Q: A lone tyrosine, the site's only aromatic residue, sits on a helix among charged and small nonpolar side chains. It belongs to the target, a restriction endonuclease type IV Mrr domain-containing protein from Thermoprotei.

The target sequence is: MTTARAIYRGRLLEKRYGVLGKVARRYLEAGLSVELLHPTRHGPIHVIARGNKQVLAIEVADKPGKVGADRVKLLLEKAKLVKAKPVLVLYSEGAFLDEEARKLCEENKVKVKVVKP

The starting minibinder, 82 residues long, is: QIVELFKGASSEEGFIKALRKLFPRIKGPSEEVQRELKEEFKRVAEELGLSIAEFVRRMRNALKKIKHPYSSMMDNVLIDML

The two are predicted to dock like this:
């Protein structure tokens, strides 16, 4: 019943949290546990996904336009607080990293994902 | 081709068998190898008619039954597909 339960819970996440829920649903349906909007002194972590041996801190960019280095720096600080691998999801047509942000992601091993709505 | 190892796999045992055949073919833990594995796994998921999330779930369940030096790298590749 785990797959059917995960599908049901994923639909509820999407209904309640919109795009954040859509992103979290992918991890939940794959068997990871998820937590949304975990508070920190740097603002909320959009999605935390927990597997057996790793934790992901996921920032979701859901608007078109530039994602700058400041946003990446905040993600890195949030990920440190929960000892997580930083992940940046570009979830909008036209969302992109500027050159400084791109280099920062490469230097700090931020996984960058492009998800089409 | 990696796709051929998984062709027709539908059970956990089928995925375990395919993974055991795959591991000896992996040349190393490099980022390039991981990128290639990710691309091949997308093709496997398409061949099996599975969503990425369901493919990853089944692969990760099978992977838990295998002890291999590259198991951690493989789990990272699978999660990175999401």
């Amino acid at each position: 019943m785990t797959t059917a339960r995960a599908i049901y819970r994923g639909r509820l996440l999407e209904k309640r949290y919109g795009v954040l829920g859509k992103v979290a649903r992918r991890y939940l349906e794959a068997g990871l546990s998820v937590e949304l909007l975990h508070p920190t002194r740097h603002g909320p972590i959009h999605v935390i996904a927990r597997g057996n041996k790793q934790v992901l801190a996921i920032e979701v960019a859901d608007k078109p336009g530039k994602v700058g280095a400041d946003r990446v720096k905040l993600l890195l600080e949030k990920a440190k607080l929960v000892k997580a691998k930083p992940v940046l999801v570009l979830y909008s047509e036209g969302a992109f990293l500027d050159e400084e942000a791109r280099k920062l992601c490469e230097e700090n091993k931020v996984k960058v994902k492009v998800v089409k709505p | 081709q990696i796709v051929e190892l998984f062709k027709g796999a539908s059970s956990e045992e089928g995925f375990i068998k395919a993974l055991r055949k795959l591991f000896p073919r992996i040349k190393g833990p490099s980022e390039e190898v991981q990128r290639e594995l990710k691309e091949e796994f997308k093709r496997v998921a398409e061949e099996l008619g599975l969503s990425i999330a369901e493919f990853v779930r089944r692969m990760r369940n099978a992977l838990k039954k295998i002890k291999h030096p590259y198991s951690s790298m493989m789990d990272n590749v699978l999660i990175d597909m999401l």

How do they meet?

A: Every structure and outcome here is computed, and none has been tested experimentally. On binder helix 4, A53 rests against target E29, while V56 and R57 touch target A30. On helix 5, N76 and I79 meet target Q54, and D80 forms a salt bridge with target K113. The binder's terminal L82 lies against target A30 and that tyrosine, Y27.

Q: With this binder as the current lead, what comes of R to L at position 57 and M to E at position 81?

A: Computed binding goes down sharply. Binder R57 starts against target T3 and A30, and binder M81 only grazes target R26 and K113. The mutant cannot be placed reliably, so its contacts are unknown.

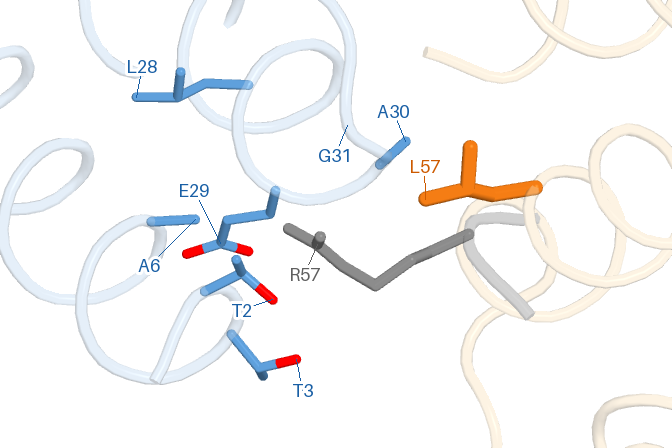
R to L at position 57, overlaid on the earlier pose, with the old side chain gray, the new one orange, and target residues including T3 and A30 blue. These views use one predicted model apiece and draw its polar contacts as dashes; some don't hold up in repeat predictions, and the text doesn't count them.

Q: And K to Y at position 64 with N to S at position 76?

A: Predicted binding is about unchanged. Binder position 64 skims target N52 either way, while S76 gives up the hydrogen bond to target Q54. Neither edit is kept.

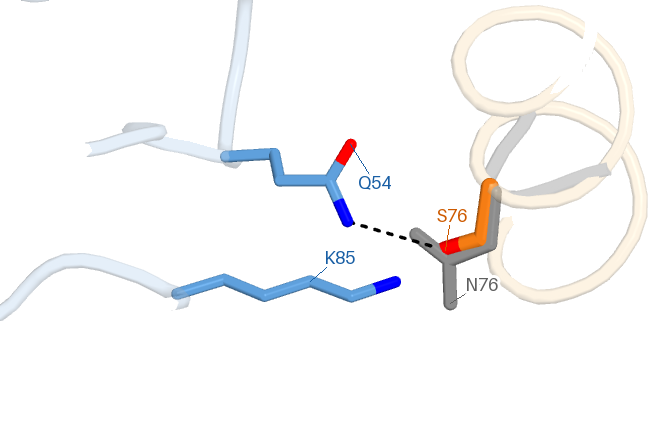
N to S at position 76, near target Q54 and K85.

Q: What about R to M at position 60 with I to Y at position 79?

A: The mutant scores far below the current lead, and the binder shifts. Its position 60 moves from the edge of target A30 and N52 to R16, and position 79 leaves target Q54 for L12 and L13. Either edit could be responsible.

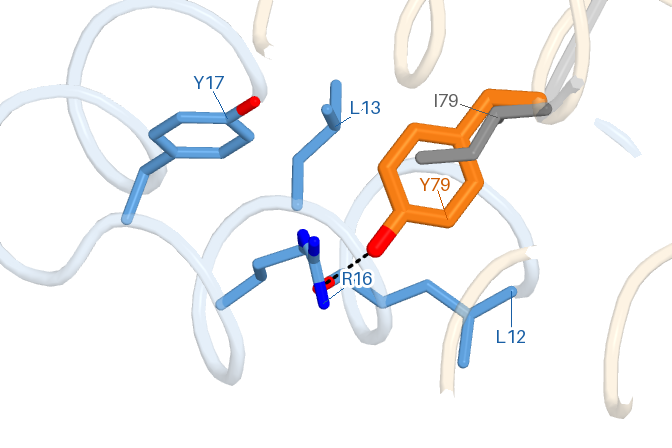
I to Y at position 79, with the old binder overlaid on the new pose, near target L12, L13 and R16.

Q: R to E at position 57 with I to A at position 79?

A: This is predicted to impair binding severely, leaving no dependable pose. Reversing the charge beside target T3 and A30 might hurt, as might trimming the side chain against target Q54.

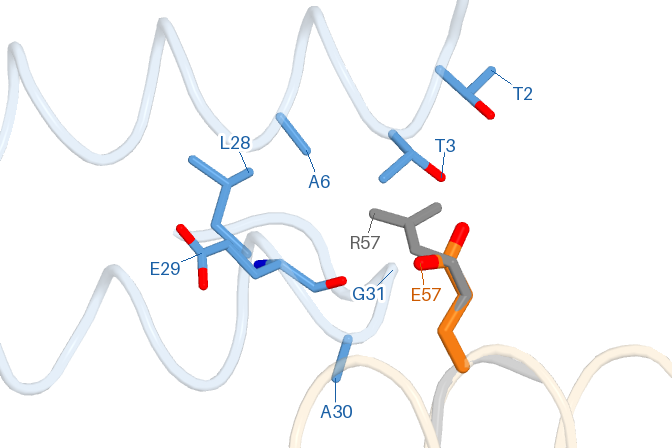
R to E at position 57, overlaid on the earlier pose, near target T3 and A30.

Q: How does A to H at position 53 fare with D to R at position 75?

A: It is computed to be strongly unfavorable. Binder H53 adds contact with target R26 and a hydrogen bond to E29. Binder R75 newly reaches target N52, and binder R60 bonds to the target's A30 backbone. These gains do not explain the drop.

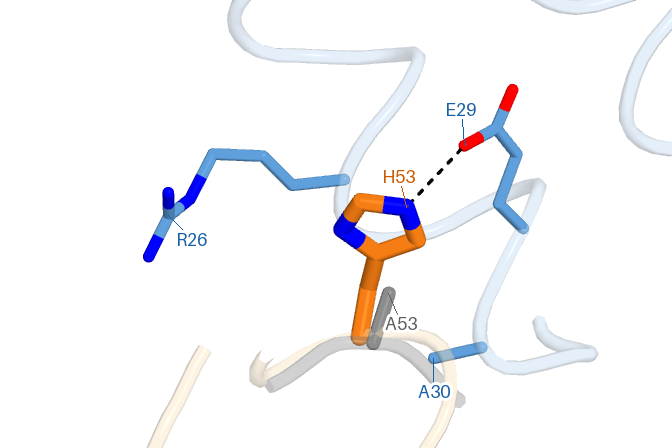
A to H at position 53, near target R26, E29 and A30.

Q: And A to H at position 53 with N to L at position 76?

A: Computed binding again goes far down. Binder position 53 trades target E29 for R26, and binder L76 touches target Q54 without the hydrogen bond. Histidine is common to both mutants and may be too bulky, but neither isolates it.

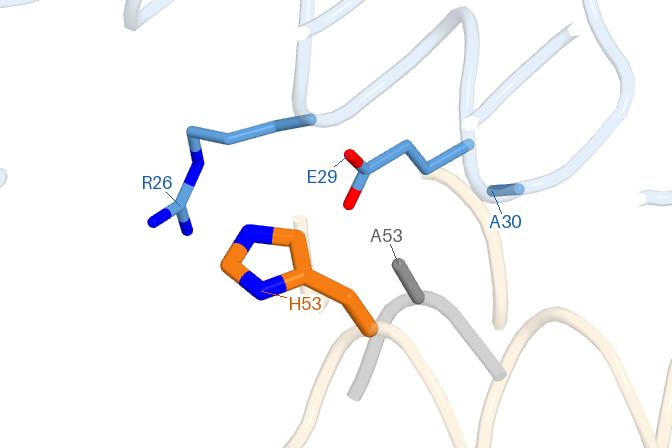
A to H at position 53, beside target R26, E29 and A30.

Q: D to Q at position 80 with L to D at position 82?

A: The mutant scores far below the current lead and has no trustworthy placement. Glutamine cannot form the salt bridge to target K113, and aspartate probably suits target Y27 and A30 less well than leucine.

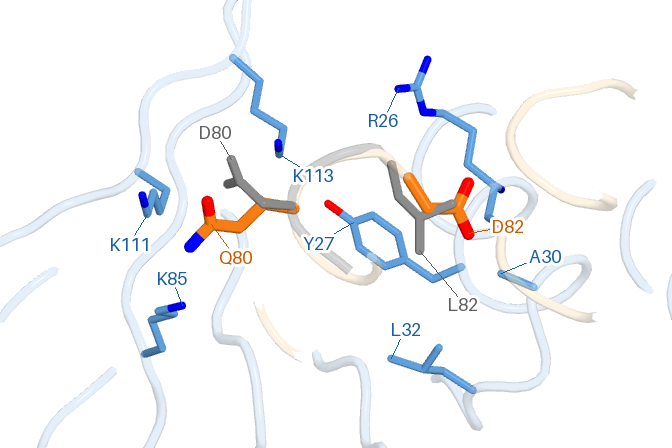
L to D at position 82 and D to Q at position 80, overlaid on the earlier pose, near target Y27, A30 and K113.

Q: What about D to N at position 75 with N to S at position 76?

A: The pair is predicted to improve binding, and this mutant becomes the current lead. The binder's previously unengaged position 75 now hydrogen-bonds to target N52, while S76 keeps the bond to target Q54. Binder R60 gains bonds to target N52 and the A30 backbone. This polar network plausibly explains the gain, though neither edit is isolated.

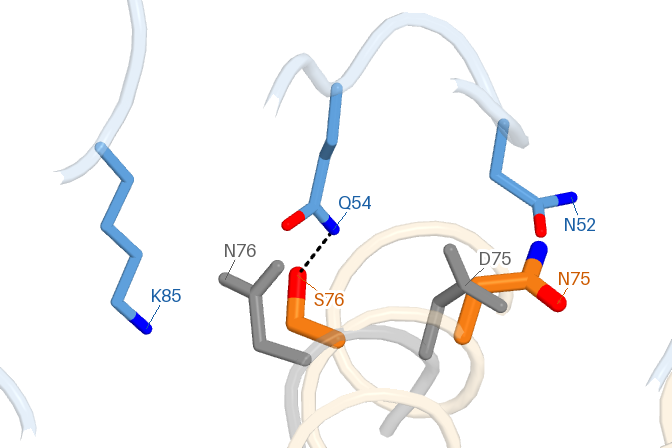
D to N at position 75 and N to S at position 76, near target N52 and Q54.

Q: A to S at position 53?

A: It scores above the current lead and replaces it. Binder S53 stays against target E29, adds A30 and hydrogen-bonds to the R26 backbone. A slightly larger side chain may fit this helix more closely.

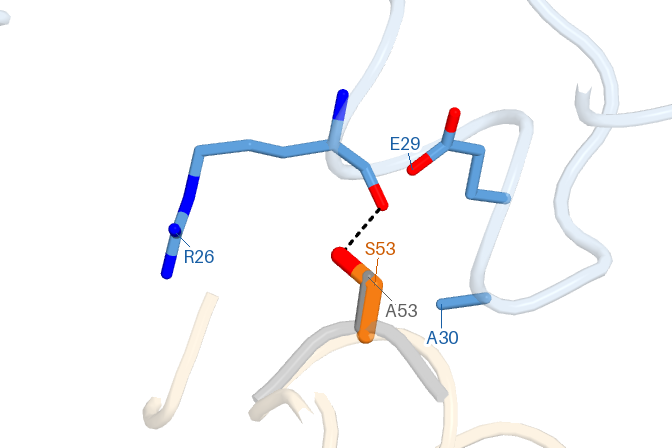
A to S at position 53, near target R26, E29 and A30.

Q: And S to P at position 53?

A: Computed binding holds roughly level, so serine stays. Proline rests on target R26 and E29 without the hydrogen bond, suggesting that a compact fit can serve about as well.

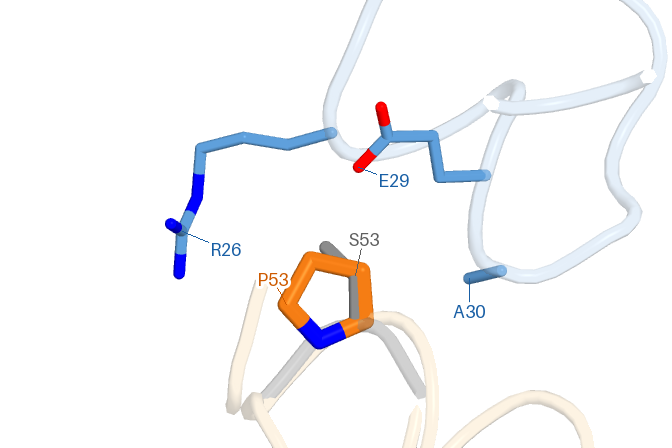
S to P at position 53, near target R26, E29 and A30.

Q: What does L to G at position 82 do?

A: It is computed to be highly unfavorable, with no reliable pose. Glycine has no side chain to cover target Y27 and A30, so the leucine probably acts as a hydrophobic anchor.

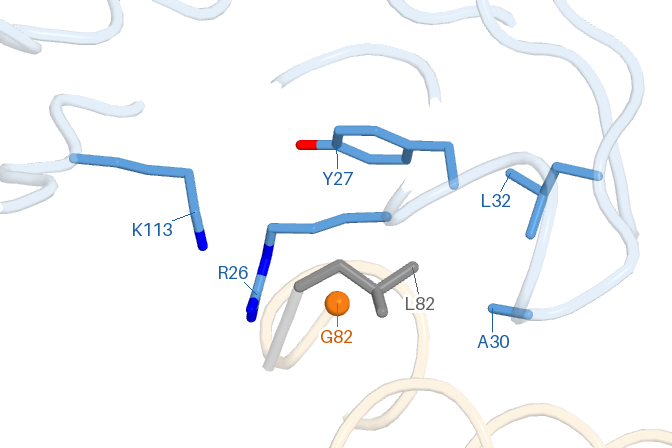
L to G at position 82, overlaid on the earlier pose, near target R26, Y27 and A30.

Q: I to F at position 79?

A: Computed binding goes down steeply. In the current lead, I79 lies against target L32 and N52. Phenylalanine also reaches target G51, Q54 and L56, and binder I52 settles against target R26. The extra contacts leave the loss unexplained, though the ring may fit poorly.

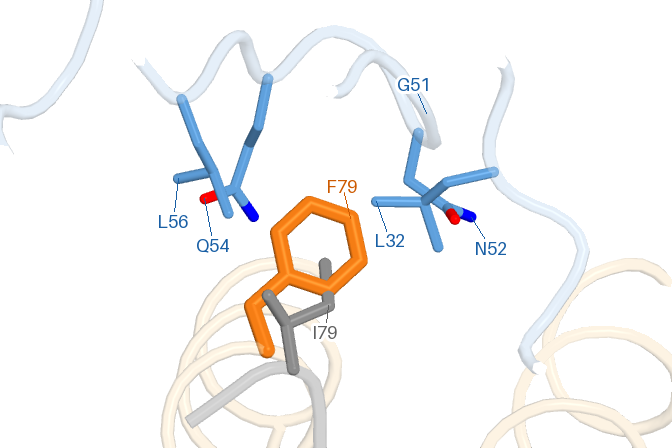
I to F at position 79, near target L32, N52, Q54 and L56.

Q: How about I to T at position 52 with R to P at position 60?

A: This is predicted to impair binding greatly. Binder position 52 loses a faint touch on target R26. Binder P60 loses arginine's contact with target L32 and its hydrogen bonds to A30, G31 and N52. The bonds from binder N75 and S76 vanish too. Proline may also distort helix 4, but the edits are not separated.

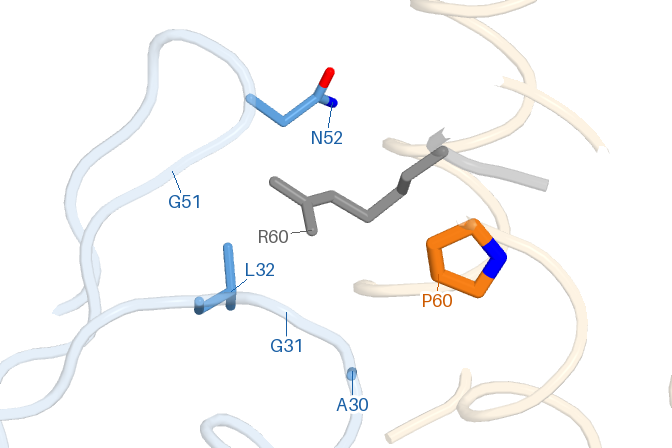
R to P at position 60, near target A30, G31, L32 and N52.

Q: I to N at position 79 with D to E at position 80?

A: The mutant scores far below the current lead. Binder position 79 exchanges its packing against target L32 and N52 for a backbone bond to K111. Binder E80 keeps the backbone bond to target K113 but lacks aspartate's salt bridge, which in the current lead goes to target K111. Binder R60 and N75 also lose bonds, so the disruption seems to spread.

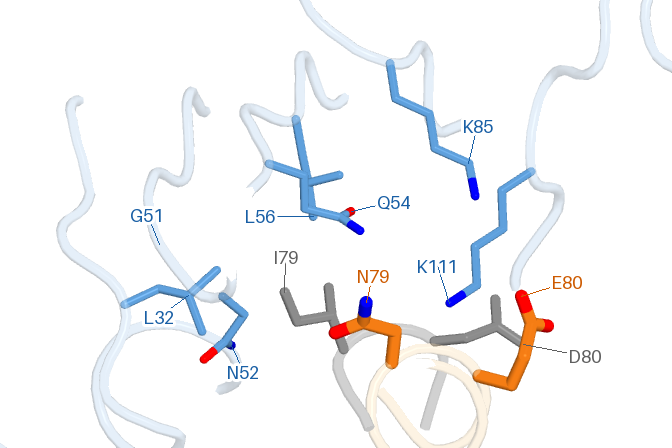
I to N at position 79 and D to E at position 80, near target L32, N52 and K111.

Q: And S to I at position 53 with L to M at position 82?

A: The pair is computed to be very unfavorable. Binder I53 loses the hydrogen bond to target R26, although M82 still covers target Y27 and A30. Binder V56 leaves target A30, and N75 loses its bond to target N52, suggesting that the new shapes unsettle their neighbors.

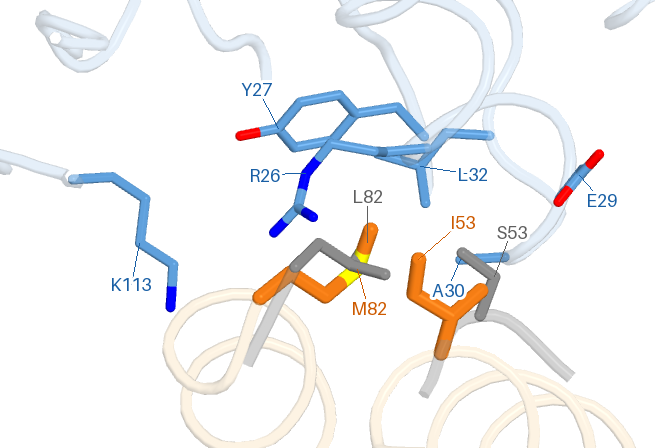
L to M at position 82 and S to I at position 53, near target R26, Y27, E29 and A30.

Q: N to T at position 75?

A: Predicted binding is much the same, and asparagine stays. Threonine touches target N52 without hydrogen-bonding, so that bond appears dispensable.

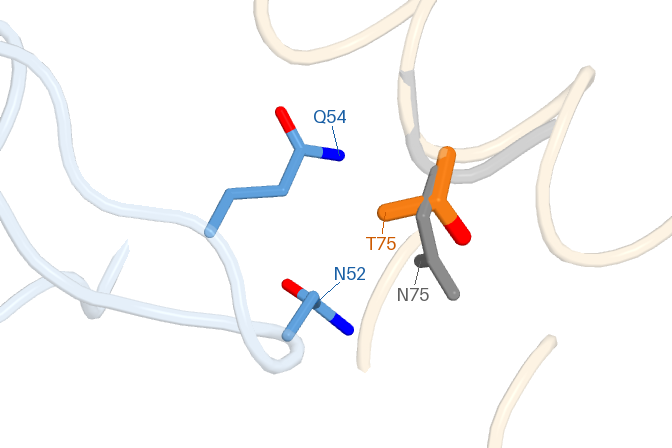
N to T at position 75, near target N52 and Q54.

Q: Which design is best overall?

A: It carries A to S at position 53, D to N at position 75 and N to S at position 76. It scores far above the start, with a confidently predicted interface.

Its sequence is: QIVELFKGASSEEGFIKALRKLFPRIKGPSEEVQRELKEEFKRVAEELGLSISEFVRRMRNALKKIKHPYSSMMNSVLIDML

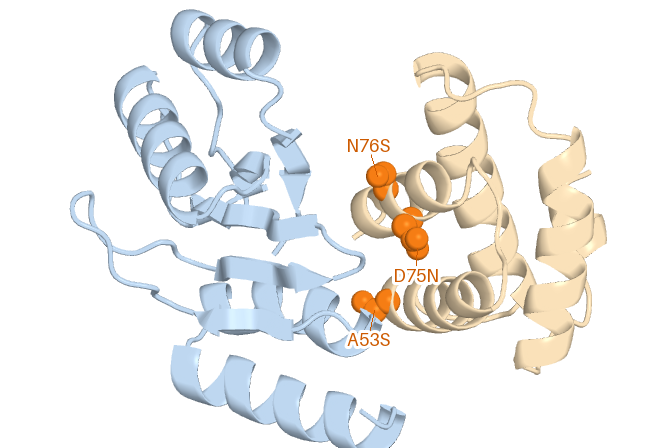
The final complex, with the target pale blue, the binder pale orange and the changed side chains as orange spheres.

Q: What does this target want from a binder?

A: The predictions favor aliphatic binder side chains: L82 against target Y27 and A30, and I79 against target L32 and N52. They also favor compact serine or proline at position 53, neutral asparagine or threonine at 75, and serine alongside at 76.

Paired edits give less direct support for keeping the binder's charged residues. R57 bonds to the target's M1 backbone, R60 links the target's A30 and G31 backbone with N52, and D80 pairs with target K111.

The predictions argue most clearly against glycine at 82 and phenylalanine at 79, and more tentatively against bulk at 53 or proline at 60. Additional contacts alone do not ensure better computed binding.